# A nanobody against an Lrp/AsnC ligand-binding domain

Target, an Lrp/AsnC ligand binding domain-containing protein from Pseudomonadota: MINDRALGLGFGAVLFVQLKGTTQEEILAFEQALTDVKEIAQAQRLFGEPDYLLHVHTADLTSYQRLYDEKLSNLPNVARITSTLVMKELDLG

Starting nanobody (VHH), which serves as the binder: EVQLVESGGGQVETGGSLRLSCQASGSTSSIETMAWFRQRPGKEREFVATIIFRIGLTTYGSSVKGRFTISRDNAKSTVYLQMNSLKPEDTAVYYCYAEANMKLSWGQGTQVTVSS

A model of the two together, with the target as the first chain:
């Protein structure tokens, strides 16, 4: 059962990540580091630019800034991060 | 690192319009995203609008969608917030925000006051 209140009150962002390099070892280092960041709800490897799309959820803006400064900015093999600061998920039939 | 300076705040009557500007300086070629947040009296800072520089995608908070428009000057690292149909609840300090070279930056804010 999904807790709609927790999802509706949280802070969400979609991050576009460009890697510095795309050798198998460089990709693996990045992907392994993602598993240590619990706020990343989903990650998708893309063809072309950017290299990855991450879905991030935190409780609020303050938590997002802390996550960004302490974890996201320290991900290995990252050249740049571009984020949207609000993501609204719509379930429209 | 970038520095952000907001301008364009002021007092306006309900129903009126204002245009805020945010000029970025410093390492502006590294800017990926700029946004506007606001802090209403007694409230936490809240999201208003964002624009992704590479693709021009814009997103708005639900309380301002349809009334506010974020845009940028393609030749400069400047974003604007056109605020139409202003309401007293839009009264707040408006902050410019940027993500550049994996660092977060905030401006010092500009006051917008909407009188009834």
């Amino acid at each position: 059962m999904i807790n709609d209140r927790a999802l509706g009150l949280g802070f969400g962002a979609v991050l576009f990540v460009q890697l510095k390099g795309t050798t198998q070892e460089e990709i693996l280092a990045f992907e392994q580091a993602l598993t240590d960041v619990k706020e990343i709800a989903q990650a998708q490897r893309l063809f072309g630019e950017p290299d990855y799309l991450l879905h991030v959820h935190t409780a609020d803006l303050t938590s997002y800034q802390r996550l960004y400064d302490e974890k996201l900015s320290n991900l290995p093999n990252v050249a740049r991060i571009t984020s949207t600061l609000v993501m609204k998920e719509l379930d429209l039939g | 690192e970038v520095q952000l300076v907001e301008s364009g705040g002021g007092q306006v009557e309900t129903g009126g319009s204002l245009r805020l500007s945010c000029q970025a300086s410093g390492s502006t070629s590294s800017i990926e995203t700029m946004a506007w947040f606001r802090q209403r009296p007694g409230k936490e800072r809240e999201f208003v609008a964002t624009i992704i520089f590479r693709i021009g995608l814009t997103t708005y908070g639900s309380s301002v969608k349809g009334r506010f428009t974020i845009s940028r000057d393609n030749a400069k690292s400047t974003v604007y917030l056109q605020m139409n149909s202003l309401k007293p609840e839009d009264t707040a300090v408006y902050y410019c925000y940027a993500e550049a070279n994996m660092k977060l930056s905030w401006g010092q804010g500009t006051q917008v006051t909407v009188s009834s």

The site centers on a target strand that includes R80, I81, T82, S83, T84 and L85. Nearby are F11 and F16 on another strand, a helical surface bearing L61, Q65 and Y68, and loop residues such as E49 and V78. Residues are numbered sequentially along each chain, without an antibody numbering scheme.

All structures and binding outcomes here are computed predictions, and none comes from an assay. Each variant is made from the current lead, the best design up to that point, and is compared with it.

## The CDR loops along the central strand

What does E99N do in the binder's CDR3, where the glutamate hydrogen-bonds to target S83?

Result: Predicted affinity is much lower, and the starting design remains the current lead. The variant cannot be placed reliably on the target. Asparagine is shorter and uncharged, so it may be unable to reproduce the glutamate's hydrogen bonding.

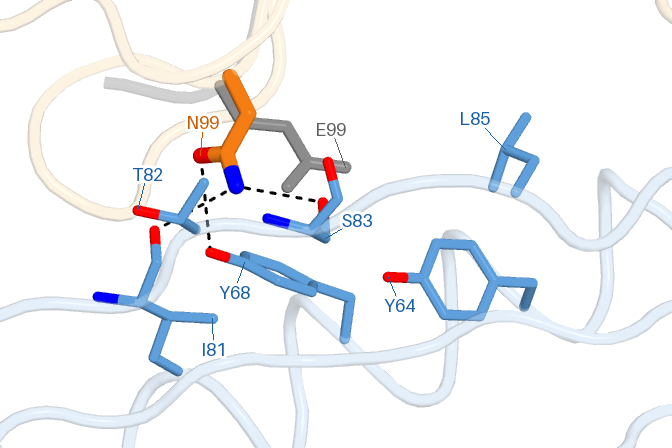
E99N is shown with the old side chain in gray, the new one in orange, and target residues, including Y68, T82 and S83, in blue. Throughout, dashed lines are the polar contacts of just the one model drawn; a bond that most other predictions lack is treated as absent in the text.

The binder's T33, in CDR1, hydrogen-bonds to the backbone of target S83. How does T33R fare?

Result: The predicted effect is strongly negative, and T33 stays. No dependable model of the complex emerges. A position this close to the target's backbone probably has little room for a long, charged side chain.

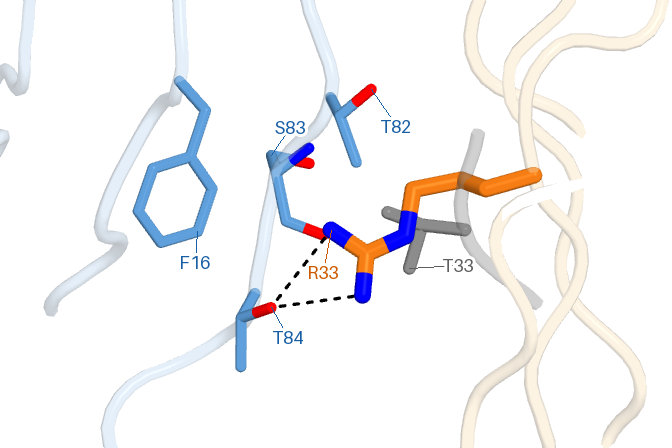
T33R is shown near target F16, T82, S83 and T84.

What happens with A35S/L57I? The binder's A35 in CDR1 only grazes target L85, and its L57 in CDR2 makes no lasting contact.

Result: The pair is expected to enhance affinity, and this variant becomes the current lead. Neither new side chain touches the target consistently, but contacts shift elsewhere. Binder E99 gains a hydrogen bond to target Y68 and rests against I81 and T82, while binder T33 loses its backbone bond and binder I52 eases away from target T84. The changes may alter how the loops sit, though neither can be credited alone.

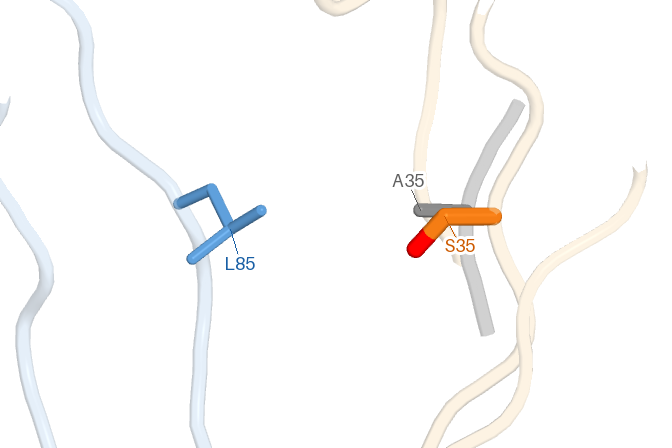
A35S is shown beside target L85.

The binder's R54 in CDR2 lies against target R80, even though both are positively charged. What is the effect of R54K?

Result: Predicted affinity is lower, so the lead keeps R54. Lysine still puts a positive charge near R80 but loses the close contact. The flat ends of two arginines can stack, which may offset repulsion in a way that lysine cannot.

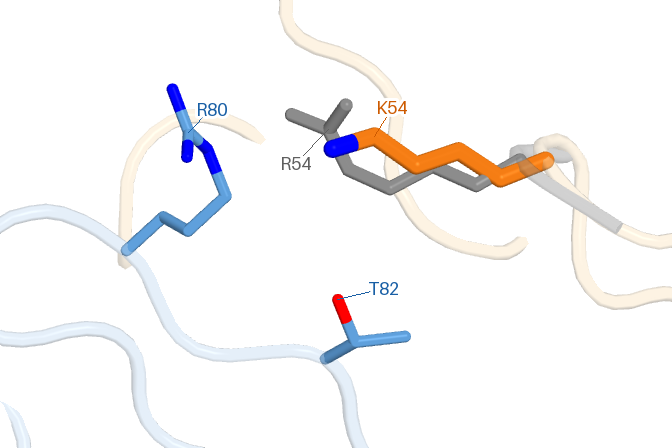
R54K is shown with target R80 and T82.

How does the binder respond to E32D/E99D? Its E32 in CDR1 touches and hydrogen-bonds to target T82. Its E99 now lies against target Y68, I81, T82 and S83, with hydrogen bonds to Y68 and to both the side chain and backbone of S83.

Result: The variant is expected to reduce affinity sharply and is set aside. Its position on the target is uncertain. Aspartate keeps the charge but is a carbon shorter, which suggests that reach matters at one or both positions.

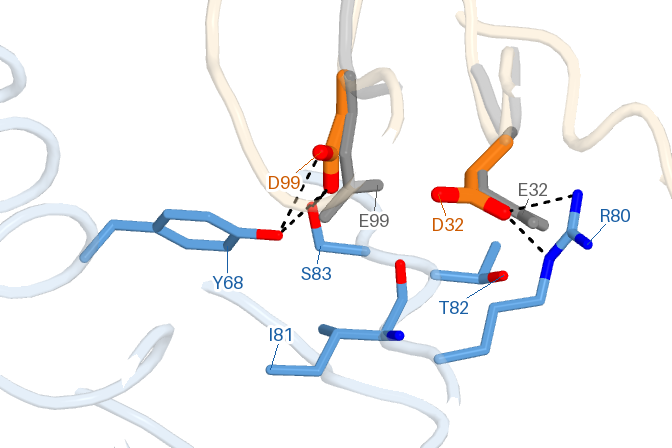
E32D and E99D are shown with target Y68, R80, I81, T82 and S83.

What about E99F, which puts an aromatic ring where the binder's glutamate bonds to target Y68 and S83?

Result: Predicted affinity falls steeply, and the lead is unchanged. No binding arrangement can be trusted. Phenylalanine offers a broad nonpolar surface, but its side chain cannot accept those hydrogen bonds and would probably leave the target's polar groups unpartnered.

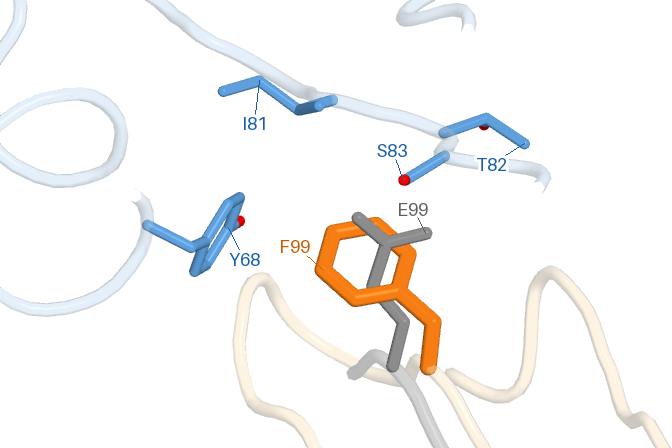
E99F is shown among target Y68, I81, T82 and S83.

## The CDR2 edge and the polar contacts

The binder's I55 in CDR2 has no persistent contact with the target. What does I55Y bring?

Result: The predicted effect is positive, and I55Y joins A35S/L57I in the current lead. The tyrosine settles against target F16. Its longer, aromatic side chain apparently reaches a nonpolar surface that isoleucine leaves unused.

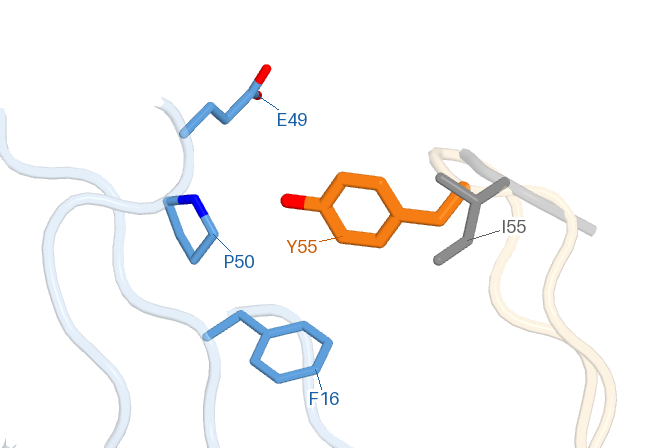
I55Y is shown near target F16, E49 and P50.

How does E32I turn out, given that the binder's glutamate touches and hydrogen-bonds to target T82?

Result: This change is expected to reduce affinity greatly, so E32 is retained. The modelling finds no convincing placement for the binder. Isoleucine cannot form the side-chain hydrogen bond, and it removes a negative charge that may suit the neighborhood of target R80.

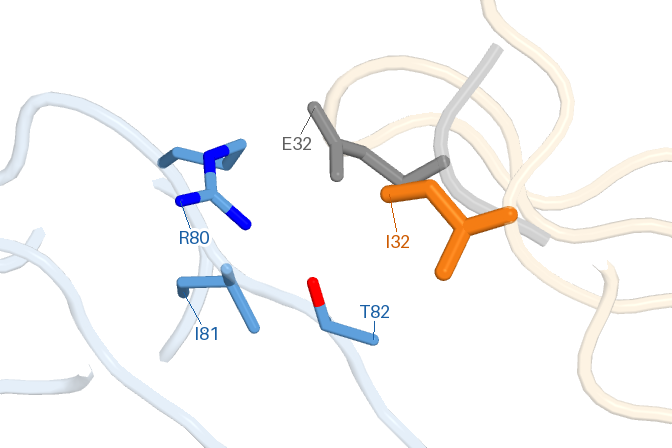
E32I is shown with target R80, I81 and T82.

What does E99N do in the lead that now carries A35S/I55Y/L57I? Here the binder's E99 bonds to target Y68 and S83 and also touches I81 and T82.

Result: Predicted affinity is again far lower, and the variant is dropped. As in the starting design, the complex is poorly defined with asparagine. The accumulated changes do not seem to relieve the dependence on glutamate.

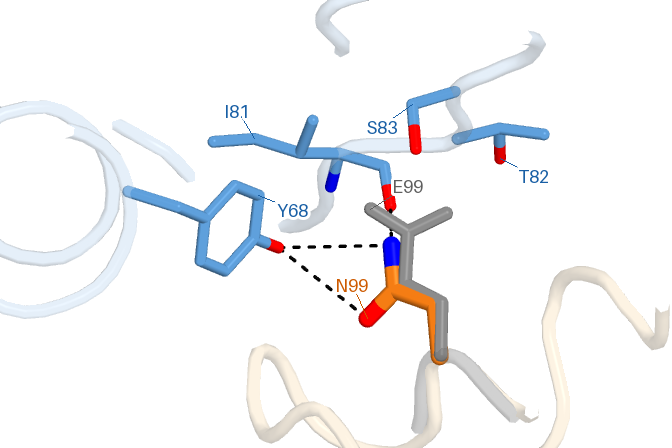
E99N is shown with target Y68, I81, T82 and S83.

## CDR3 and the neighboring loops

The binder's M102 in CDR3 nestles against target S73, V78, R80 and I81. What follows from M102F?

Result: The predicted effect is strongly negative, and methionine stays. Phenylalanine touches the same target residues, and new contacts appear between binder I57 and target F16 and between binder Y97 and target L85. However, binder E99 loses its bond to Y68 and its contact with Y68 and I81. The rigid ring may displace CDR3 where flexible methionine adapts, at a cost the new contacts do not repay.

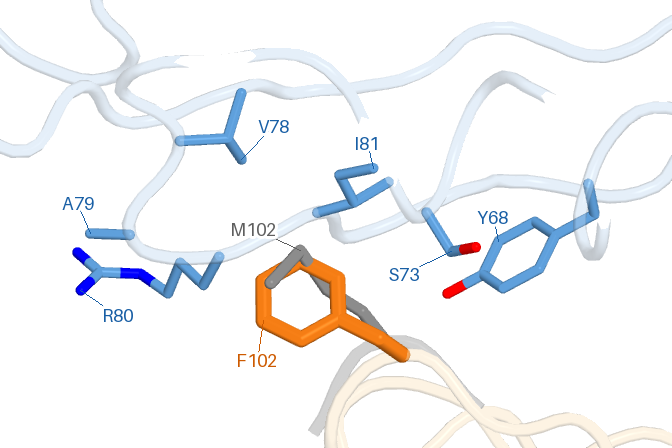
M102F is shown among target Y68, S73, V78, R80 and I81.

What is the effect of K103G, at a binder CDR3 position that only brushes target Y68?

Result: Predicted affinity is much lower, so K103 remains. The variant has no reliable docked arrangement. The lysine's slight contact does not explain so large an effect, but glycine may make the loop too flexible to hold its neighbors in place.

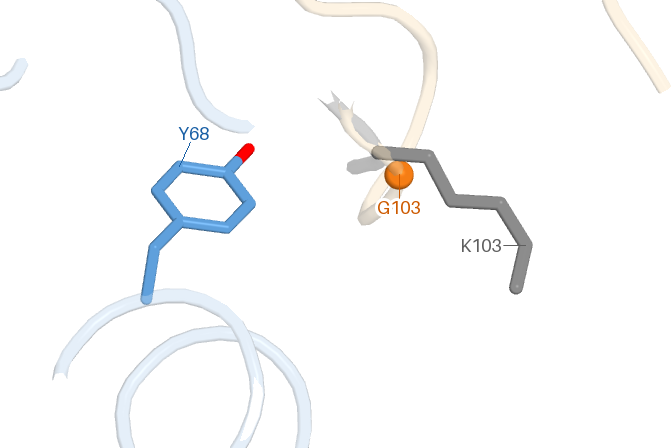
K103G is shown beside target Y68.

How does E32H fare in CDR1, where the binder's glutamate meets target T82 through a hydrogen bond?

Result: It is expected to reduce affinity markedly and is not carried forward. How the variant would sit on the target is unclear. Histidine can form hydrogen bonds, so polarity alone seems insufficient. Together with E32I, this suggests a need for glutamate's particular reach or charge.

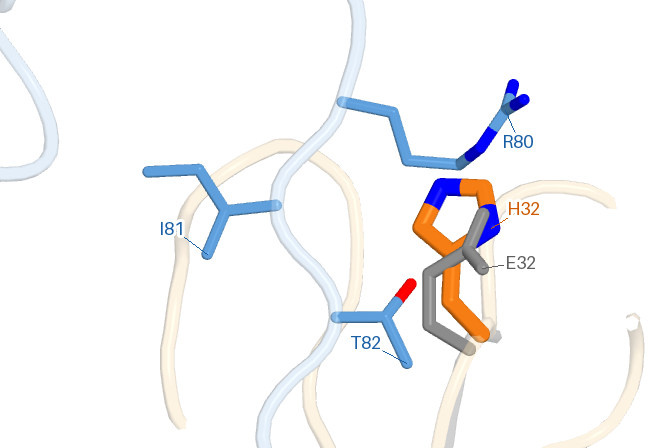
E32H is shown with target R80, I81 and T82.

What happens with R54Y/E99I? The binder's R54 lies against target R80, while its E99 bonds to target Y68 and S83.

Result: The predicted effect is heavily negative, and the lead keeps both original residues. No credible complex is obtained. Losing E99 could be enough to account for this, given the other changes at that position, so the variant says little about tyrosine at 54.

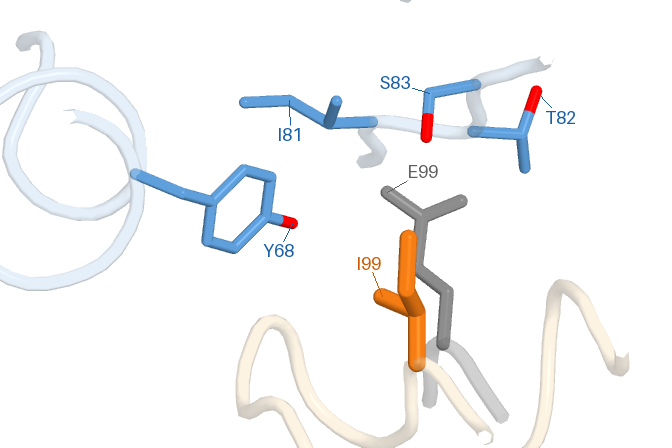
E99I is shown among target Y68, I81, T82 and S83.

The binder's L104 in CDR3 rests on Q65 and Y68 of the target's helix. What does L104E do?

Result: Predicted affinity drops a long way, and L104 is kept. The binder's placement becomes uncertain. Leucine probably provides a snug nonpolar cover for this surface, whereas glutamate would bring a charge that is costly to shield from water.

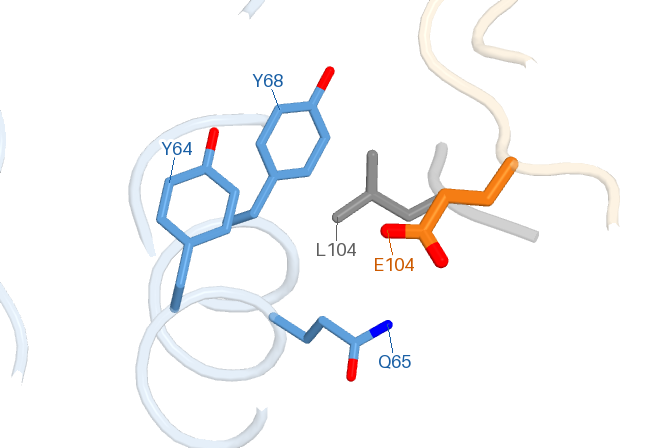
L104E is shown with target Y64, Q65 and Y68.

## The strand face and the adjoining helix

In the current lead, the binder's T33 makes only light contact with target T82 and S83. How does T33H compare?

Result: The change is expected to reduce affinity substantially, so threonine stays. Histidine just skims S83, and the contacts alone do not explain the size of the effect. Since both arginine and histidine fare poorly, a small side chain may fit best here.

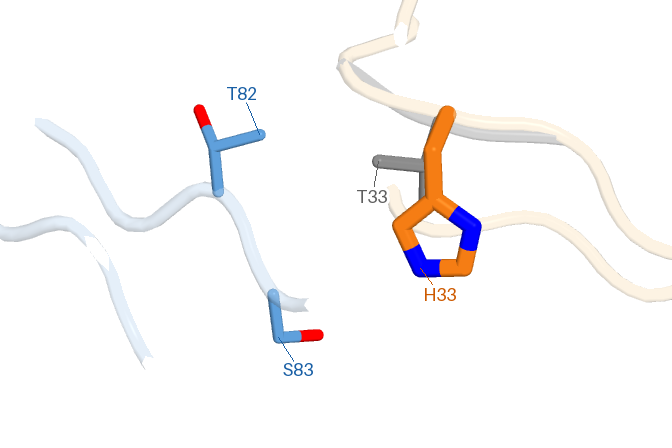
T33H is shown beside target T82 and S83.

What comes of E99S, which substitutes a small hydroxyl side chain for the binder glutamate that bonds to target Y68 and S83?

Result: Predicted affinity is far lower, and the lead stands. Once more the complex cannot be modelled with confidence. Serine can hydrogen-bond, but it is probably too short to bridge the target's helix and strand.

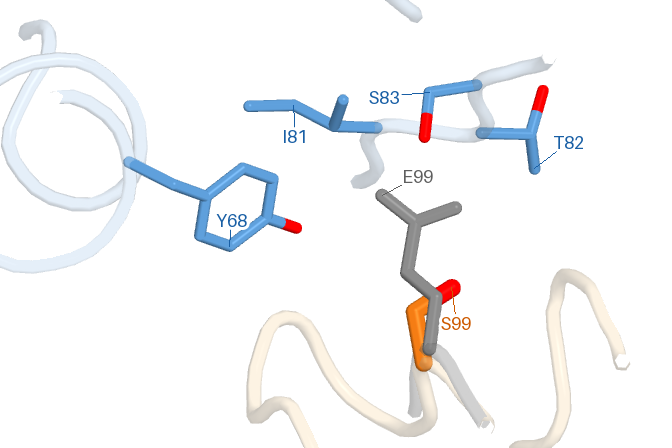
E99S is shown with target Y68, I81, T82 and S83.

The binder's I52 in CDR2 is now only in marginal contact with target F16, T82 and T84. What does I52V do?

Result: Predicted affinity is higher, and I52V is added to the current lead. Valine sits against target T84. Binder T33 regains its bond to the S83 backbone, binder E32 contacts target R80, and the framework's F37 meets target F11. Removing a methyl group may let the whole binding face settle closer.

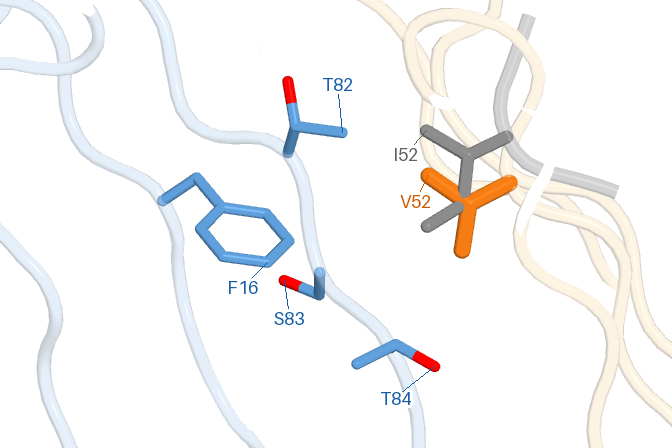
I52V is shown near target F16, T82, S83 and T84.

What is the effect of Y55I, which restores the starting residue? In this lead, the binder's Y55 touches target F16 and T82 and hydrogen-bonds to target E49.

Result: The predicted effect is strongly negative, and Y55 is retained. Isoleucine makes no sustained contact. Binder T33 also loses its backbone bond, and binder F37 and V52 lose their contacts with target F11 and T84, respectively. The tyrosine's ring and hydroxyl appear to help seat the surrounding interface.

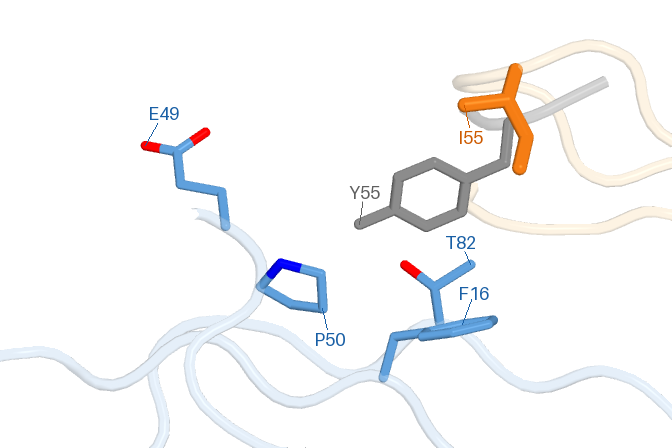
Y55I is shown with target F16, E49, P50 and T82.

How does L104Y fare, where the binder's leucine lies against target Q65 and Y68?

Result: It is expected to reduce affinity considerably, and the lead keeps L104. Tyrosine touches Q65 and gains a hydrogen bond to target D69, but gives up the contact with Y68. Binder E99 loses its Y68 bond and I81 contact, and binder E32 parts from target R80. As with L104E, the replacement seems unable to reproduce leucine's compact, nonpolar fit.

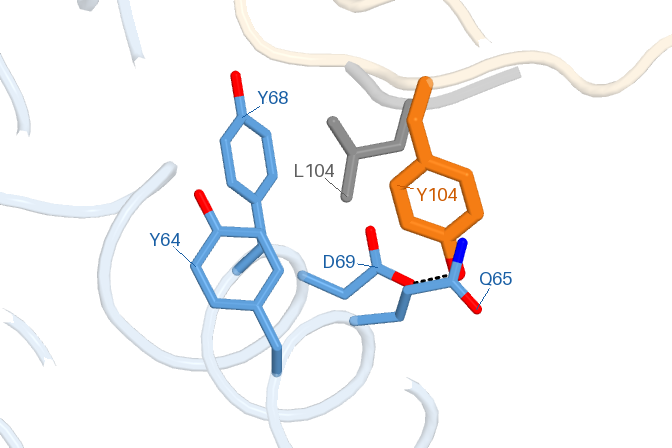
L104Y is shown with target Y64, Q65, Y68 and D69.

## What this target wants from a binder

The best design carries A35S/I52V/I55Y/L57I. Its predicted affinity is much higher than that of the starting nanobody, and its interface is modelled with confidence.

Final sequence: EVQLVESGGGQVETGGSLRLSCQASGSTSSIETMSWFRQRPGKEREFVATIVFRYGITTYGSSVKGRFTISRDNAKSTVYLQMNSLKPEDTAVYYCYAEANMKLSWGQGTQVTVSS

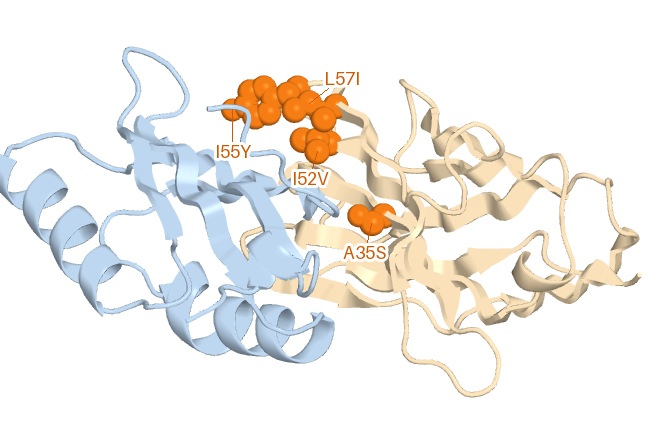
The whole final complex is shown with the target in pale blue, the binder in pale orange, and the side chains that differ from the start as orange spheres.

The predictions favor precise polar contacts along the target's central strand. Binder E99 links target S83 to Y68, and every variant that replaces it has much lower predicted affinity. Position 32 likewise favors glutamate beside target T82 and R80, while position 33 favors a small threonine at the S83 backbone.

In CDR2, the predictions favor valine at 52 against target T84, arginine over lysine at 54 beside R80, and tyrosine at 55 to reach F16 and E49. S35 and I57 are supported only as a pair, with I57 touching target F16 in the final model.

In CDR3, they favor flexible M102 against target V78 and I81, lysine over glycine at 103, and compact L104 against Q65 and Y68. The binder's framework aromatics F37, F47 and W106 cover target F11, L61, Q65, L85 and M87, although no variant tests them.

The changes to avoid, on these predictions, are replacing either glutamate, enlarging position 33, introducing a charge at 104, and putting aromatic rings at 102 or 104. A new contact is unlikely to help if it comes at the expense of binder E99's hold on target Y68 and the central strand.